Scientist: The target is a C-type lectin domain-containing protein from Allacma fusca, possibly just one domain of it: MTDRLYKQLEAFAICGSRREDFRLAEIDSPEKILEVREFLLRTEYATAWIAGRTGVCPFRDYVWGEDVQERPMNYTNWRKTPAPGDITDTEWCQAGIIVSDNPPAKWELVHQDSLHHALCELYK

The starting minibinder is: GKSREEIIREMVEEYFEESSESSSSSSSSESEEDRDRRRMLRYLYRIFEENAPYYSRRTRYRILTMMLELLQELQQ

Backbone model:
Amino acid sequence: MTDRLYKQLEAFAICGSRREDFRLAEIDSPEKILEVREFLLRTEYATAWIAGRTGVCPFRDYVWGEDVQERPMNYTNWRKTPAPGDITDTEWCQAGIIVSDNPPAKWELVHQDSLHHALCELYK
Amino acid sequence: GKSREEIIREMVEEYFEESSESSSSSSSSESEEDRDRRRMLRYLYRIFEENAPYYSRRTRYRILTMMLELLQELQQ
Repeated sequence: MTDRLYKQLEAFAICGSRREDFRLAEIDSPEKILEVREFLLRTEYATAWIAGRTGVCPFRDYVWGEDVQERPMNYTNWRKTPAPGDITDTEWCQAGIIVSDNPPAKWELVHQDSLHHALCELYK
Repeated sequence: GKSREEIIREMVEEYFEESSESSSSSSSSESEEDRDRRRMLRYLYRIFEENAPYYSRRTRYRILTMMLELLQELQQ
């Protein structure tokens, strides 16, 4: 794994290109939080992309993945739950989710073109 | 005329055809950064070709733009 920073779409691509059955991580259960914490501790990264992002605008849905079958998000682990008025509708169309080390493994919504490390996972 | 999508697709195809030749260039190693860029470009091209009719207009635009950016960086 390189120590490089990526835009979110690059993070999707670098994880997806690395190995068969590798992807940008979908943190869809509390059990995965421990893996995220271990990753951030081991790497000393402040932030890393996960596969969560805003869905179809102007709807304020969150989805996993960049593929054609965007999976709806049921589990969330926000540092602070985004509220109406925190960002404009236009910004909702351009946001992705990172995990951070303070507090560890909590989610933040950031612009999809900001630069962060990538958290990959094996999946089936 | 050709659409932007068709132009970008052809540019990427030409890039991989040229880079796949087993030429006399003996071992000049590609940087780690360019290797990653080429892997990302190959991945994006593949998923775009497999799924383009099903992607939203916004997703198609994002993938094509990234493919073009990667290609331009690789050809510097």

Every structure and binding outcome here is a computed prediction, with no affinity measurement behind it.

What does the first step, S23G, do to the binder?

Colleague: Predicted affinity holds level, so the starting design stays the incumbent, our best so far. Binder position 23 lies in a loop, and neither serine nor glycine keeps contact with the target. Elsewhere, the binder's Arg58 loses a hydrogen bond to the target's Gln112, at no apparent cost.

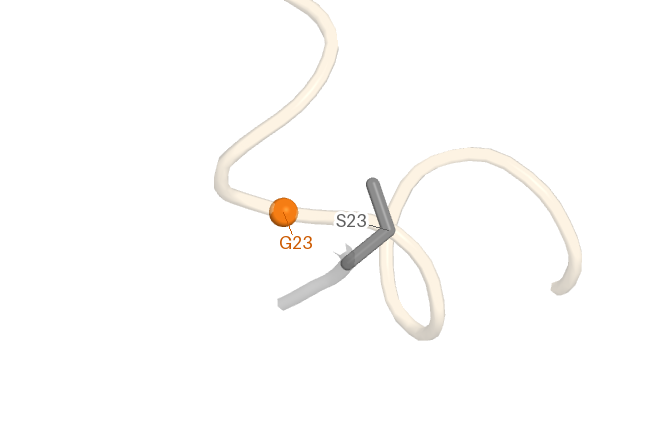
S23G, with the old binder laid onto the new pose and no target residue near enough to draw; close-ups show old side chains gray, new ones orange and target residues blue. Throughout, dashed lines are the polar contacts of just the one model drawn; some don't hold up in repeat predictions, and the text doesn't count them.

Scientist: What about Y43M/Y55F/R62G?

Colleague: Predicted affinity falls steeply, and the variant has no reliable placement on the target. In the incumbent, Tyr43 on helix 2 lies against the target's Ala13, Gly16 and Ser17 and hydrogen-bonds to its Glu66. Loop residue Tyr55 covers target Asp67 and Val68, while Arg62 on helix 3 hydrogen-bonds to target Gln112. The swaps remove a ring, hydroxyls and a charge together, so none can be singled out.

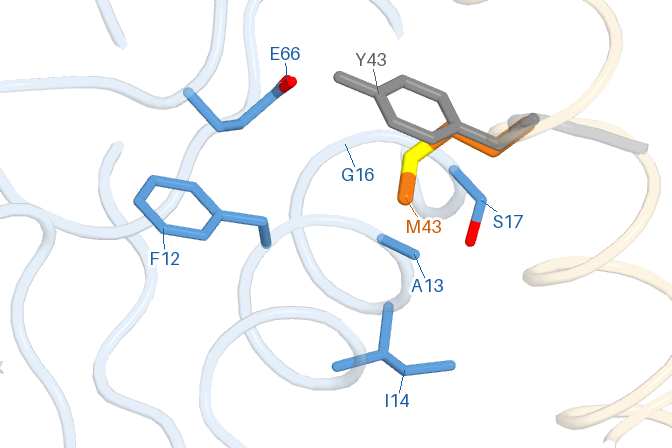
Y43M laid onto the incumbent's pose, with target Ala13, Gly16, Ser17 and Glu66.

Scientist: And M66V, on helix 3?

Colleague: Predicted affinity rises, making this the incumbent. The binder's Met66 lay across the target's Leu9 and Glu10. Valine keeps the Leu9 contact, and the binder's Ile63 now meets that leucine too. The shorter side chain may let helix 3 settle more snugly around this hydrophobic spot.

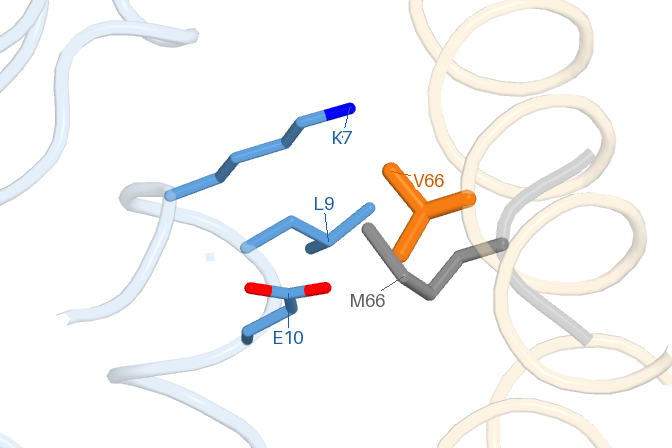
M66V beside target Lys7, Leu9 and Glu10.

Scientist: How does N51L/Y55K/V66I compare with that?

Colleague: There is a large fall in predicted affinity. Leu51 meets the target's Val68 as the asparagine did, and Ile66 reaches target Lys7, Leu9 and Glu10. But Lys55 only grazes Asp67 and Val68, which the tyrosine covered. The binder's Tyr54 also leaves Val68, and its Arg58 leaves target Cys93. Losing the ring may loosen this end of the interface, though no swap is isolated.

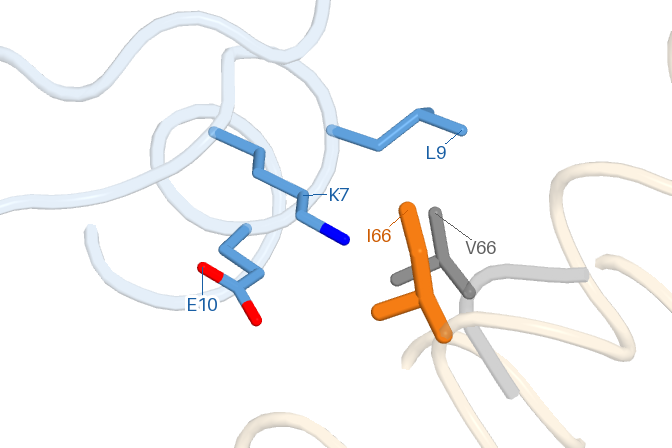
V66I with target Lys7, Leu9 and Glu10.

Scientist: What happens with S23G now that Val66 is in place?

Colleague: Again, predicted affinity hardly moves, and the swap is left out. The loop position still makes no lasting contact. The binder's Arg58 loses its packing and backbone hydrogen bond with target Cys93, which suggests those contacts are dispensable.

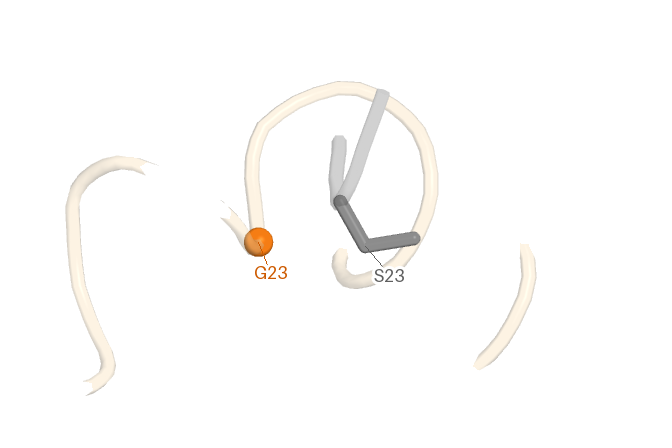
S23G, with no target residue close enough to show.

Scientist: E33K reverses a charge on helix 2. What follows?

Colleague: Predicted affinity is about the same, so the incumbent stands. Glu33 rested against the target's Arg4, whereas lysine only brushes it. Like charges might be expected to repel, but a flexible lysine can probably turn toward solvent.

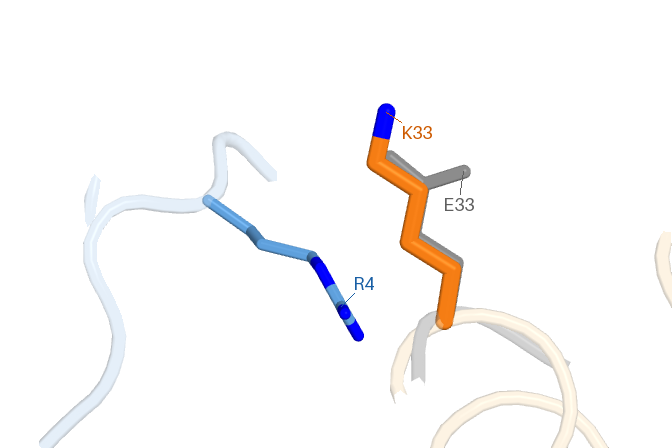
E33K next to target Arg4.

Scientist: Next is S20E/R39E/R62N.

Colleague: With these, predicted affinity rises, and all three are carried forward. Position 20 on helix 1 stays clear of the target. Arg39 on helix 2 skimmed target Ser17, and Glu39 also comes near Arg18, a suitable partner for an acid. Arg62 hydrogen-bonded to target Gln8 and Gln112 but sat close to the positive Arg53; neutral Asn62 only grazes Leu9 and Gln112. Better charge matching may outweigh the lost hydrogen bonds, although the credit can't be divided.

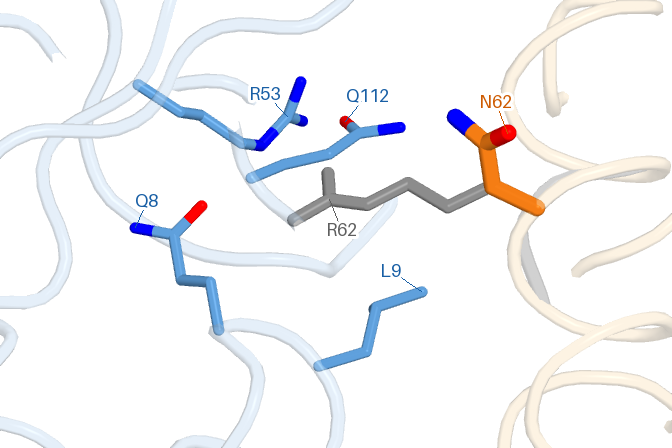
R62N among target Gln8, Leu9, Arg53 and Gln112.

Scientist: What does Y43I do by itself?

Colleague: Predicted affinity falls sharply, with no dependable bound arrangement left. The binder's Tyr43 lay over the target's Ala13, Gly16 and Ser17. Such small residues leave a shallow surface that suits a flat ring, and a short, branched isoleucine probably can't cover it.

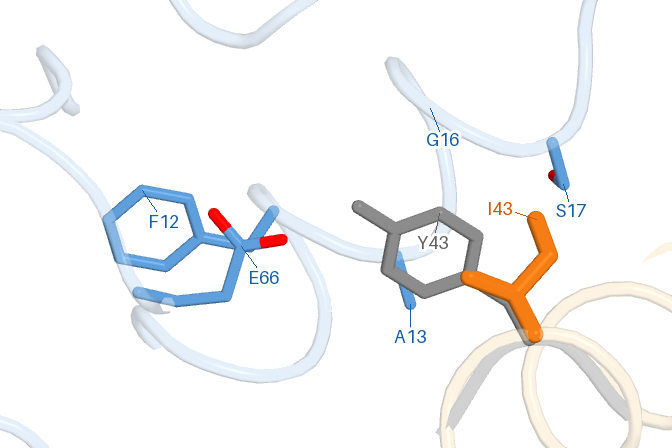
Y43I laid onto the incumbent's pose, with target Ala13, Gly16, Ser17 and Glu66.

Scientist: And E32R/E33D/Y54H, all on helix 2?

Colleague: They leave predicted affinity essentially unchanged and aren't kept. Arg32 rests on the target's Thr2, which the glutamate only brushed. Asp33 gives up Glu33's contact with target Arg4, and His54 meets target Val68 as the tyrosine did. The binder's Asp36 loses its salt bridge to Arg4, while Val66 gains contact with target Glu10. These positions look tolerant, unless gains and losses cancel.

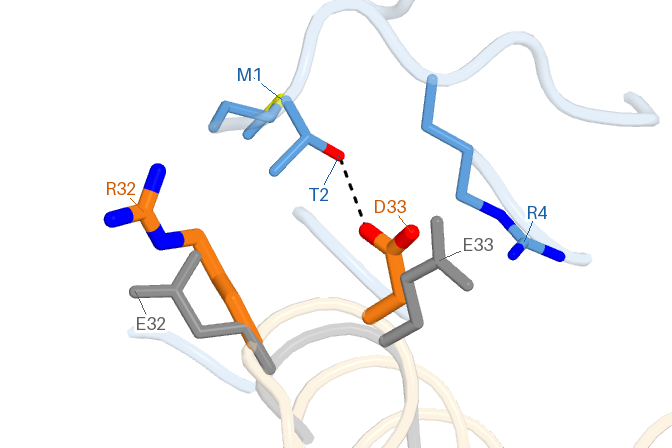
E32R and E33D near target Met1, Thr2 and Arg4.

Scientist: What about D36G, further along that helix?

Colleague: Predicted affinity falls a long way, and the binder's placement becomes uncertain. Asp36 formed salt bridges with the target's Arg4 and Arg18 and lay against its Ile14. Glycine removes all of that and can also destabilize a helix. Since the Arg4 bridge vanished harmlessly in the previous step, the other effects may matter more.

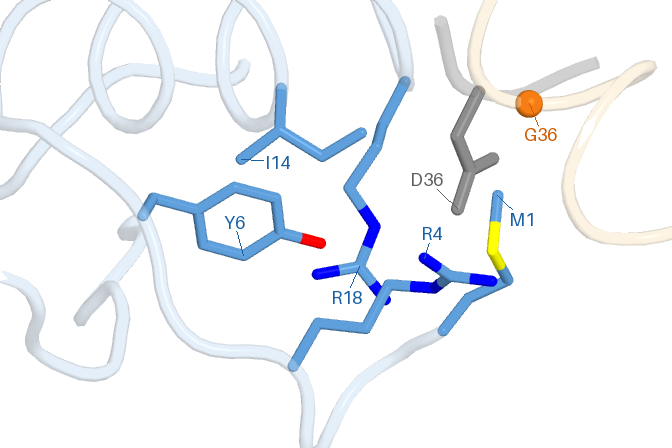
D36G with target Arg4, Ile14 and Arg18.

Scientist: How does R37I/Y54R/I63T fare?

Colleague: It becomes the incumbent, because predicted affinity rises. On helix 2, Ile37 lightly touches the target's Arg4, where Arg37 had no lasting contact. Arg54 keeps the tyrosine's contact with target Val68, and Thr63 keeps the isoleucine's with target Leu9. The binder's Glu33 takes over the Arg4 salt bridge from Asp36, which now hydrogen-bonds to target Thr2, and Glu32 settles against that threonine. Removing a positive charge near Arg4 may help, but the swaps aren't separated.

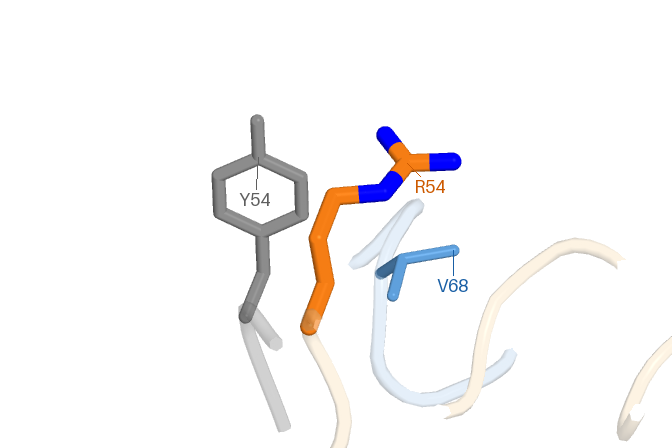
Y54R beside target Val68.

Scientist: Then M40K, in the middle of helix 2?

Colleague: The fall in predicted affinity is severe, and no convincing complex emerges. Met40 nestled among the target's Arg4, Tyr6, Glu10, Ala13 and Ile14. Lysine is similarly long, but it would probably bury a charge against the nonpolar parts of those residues, a cost that nearby Glu10 seems unable to repay.

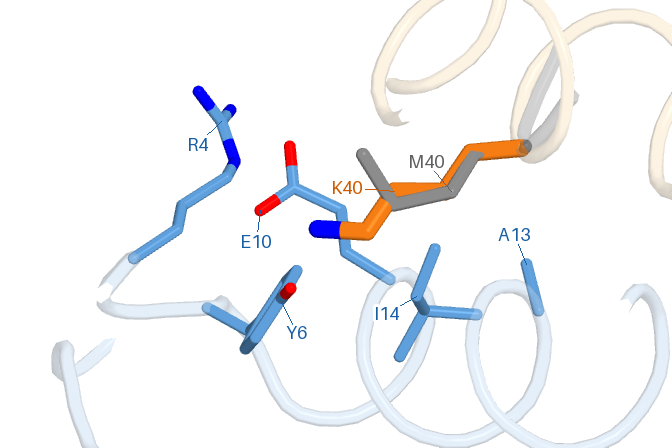
M40K laid onto the incumbent's pose, amid target Arg4, Tyr6, Glu10, Ala13 and Ile14.

Scientist: What comes of Q75L?

Colleague: Predicted affinity stays about where it was, so glutamine remains. Neither residue engages the target from this far end of helix 3. The binder's Leu70 slips off target Glu10 without evident penalty.

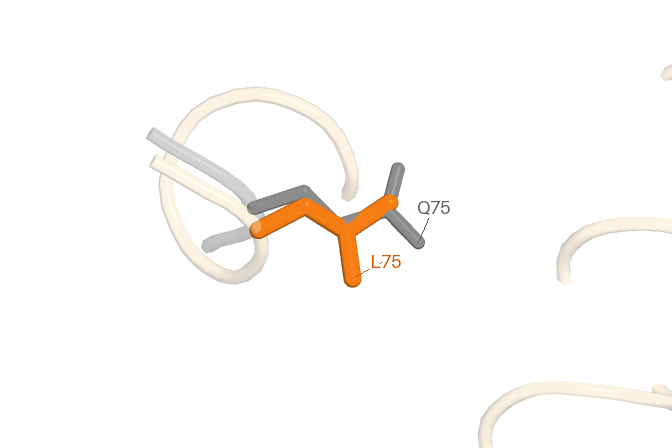
Q75L, with no target residue within drawing range.

Scientist: And L44A, back on helix 2?

Colleague: Predicted affinity falls heavily, leaving no trustworthy pose. Leu44 pressed against the target's Leu9 and Ala13. Alanine suits a helix well, so the likelier problem is a gap in the hydrophobic packing where its methyl group falls short.

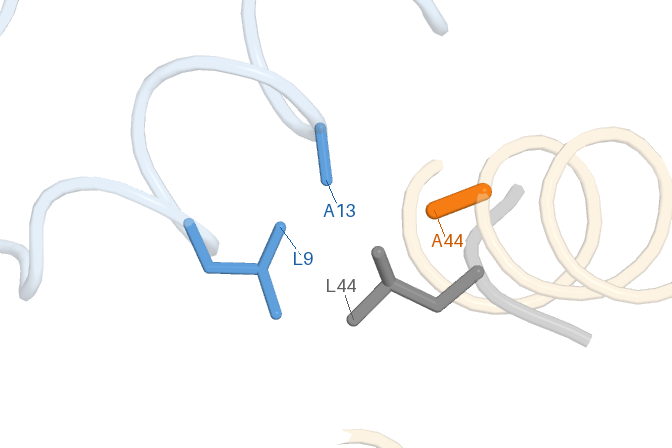
L44A laid onto the incumbent's pose, facing target Leu9 and Ala13.

Scientist: What if it comes as part of E33D/Y43Q/L44A?

Colleague: Here too predicted affinity falls far, and the docking is unresolved. The swaps disturb Glu33's salt bridge to target Arg4, Tyr43's packing and hydrogen bond to target Glu66, and Leu44's hydrophobic contacts. L44A alone was enough for such a loss, so this says little about the other two.

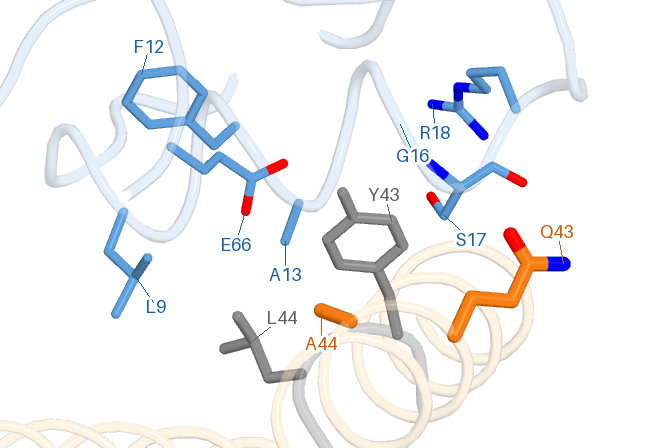
Y43Q and L44A laid onto the incumbent's pose, with target Leu9, Ala13, Gly16, Ser17 and Glu66.

Scientist: Where does I47H/N51W/T63F leave things?

Colleague: Well behind the incumbent: predicted affinity falls greatly, with no credible binding position. On helix 2, Ile47 grazed the target's Glu66 and Asn51 met its Val68, while Thr63 on helix 3 touched its Leu9. Bulky rings at all three sites may crowd the interface, but I can't tell which matters.

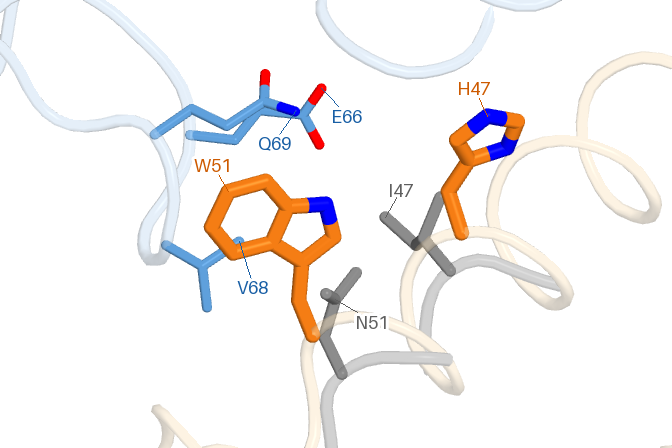
N51W and I47H laid onto the incumbent's pose, near target Glu66, Val68 and Gln69.

Scientist: And I47V/R58Y/E73K?

Colleague: There's no real change in predicted affinity, and the incumbent stays. Val47 loses the faint contact with target Glu66. Tyr58 still rests on target Cys93, shedding both the arginine's backbone hydrogen bond and its unfavorable closeness to target Arg53. On helix 3, Lys73 gives up a salt bridge to target Arg4 but ends a like-charge pairing with Glu10. Arg4 bridges to the binder's Asp36 again, in place of Glu33. These trades may roughly balance.

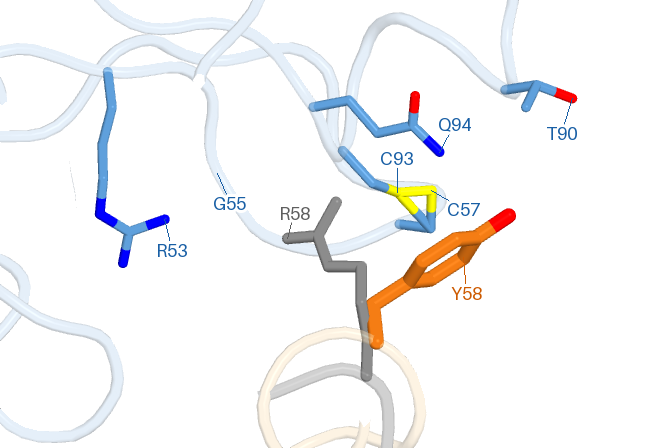
R58Y with target Arg53, Cys57, Cys93 and Gln94.

Scientist: What does Y43V give?

Colleague: Predicted affinity falls substantially. Val43 still touches the target's Ala13 and Ser17, but loses the tyrosine's contact with Gly16 and its packing and hydrogen bond with Glu66. As with isoleucine, being hydrophobic seems insufficient without the ring's breadth and reach.

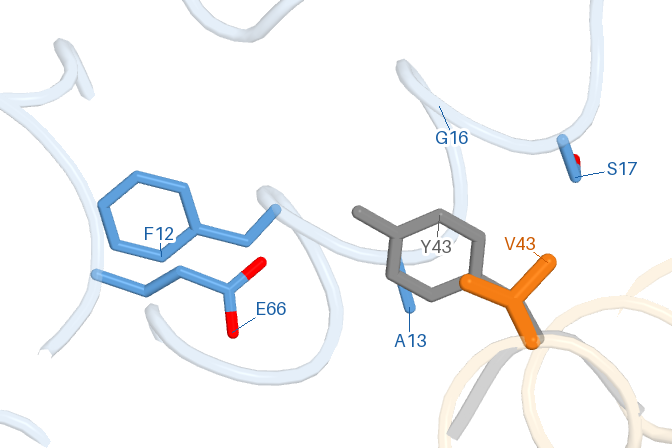
Y43V against target Ala13, Gly16, Ser17 and Glu66.

Scientist: Which design is best overall?

Colleague: The one combining M66V, S20E/R39E/R62N and R37I/Y54R/I63T. Its predicted affinity is far above the start's, and its interface is modelled with confidence: GKSREEIIREMVEEYFEESEESSSSSSSSESEEDRDIREMLRYLYRIFEENAPRYSRRTRYNTLTVMLELLQELQQ

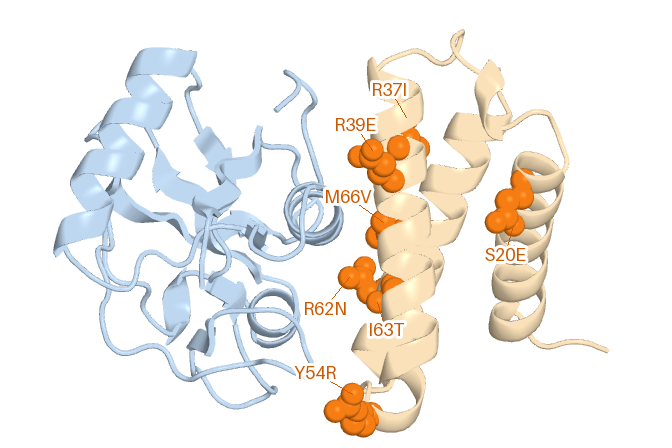
The final complex, with the target pale blue, the binder pale orange and side chains that differ from the start as orange spheres.

Scientist: So what does this target want from a binder?

Colleague: The predictions favor a helix 2 that fits closely against the target's helix around Ala13. That means nonpolar Met40 by target Tyr6 and Ile14, a full-sized Leu44 against Leu9, and the broad ring of Tyr43 over Gly16 and Ser17, reaching Glu66. They also favor Asp36, which in the final model joins Glu39 in pairing with target Arg18.

On helix 3, compact Val66 is preferred to methionine beside target Leu9. Tyr55 over target Asp67 and Val68 looks worth keeping, and neutral Asn62 near target Arg53 looks suitable, though both changed only alongside other swaps. Binder positions 23, 33 and 75 appear forgiving, as probably do 54 and 58.

The predictions argue against glycine at 36, lysine at 40, short branched side chains at 43, alanine at 44, and adding rings at 47, 51 and 63 together.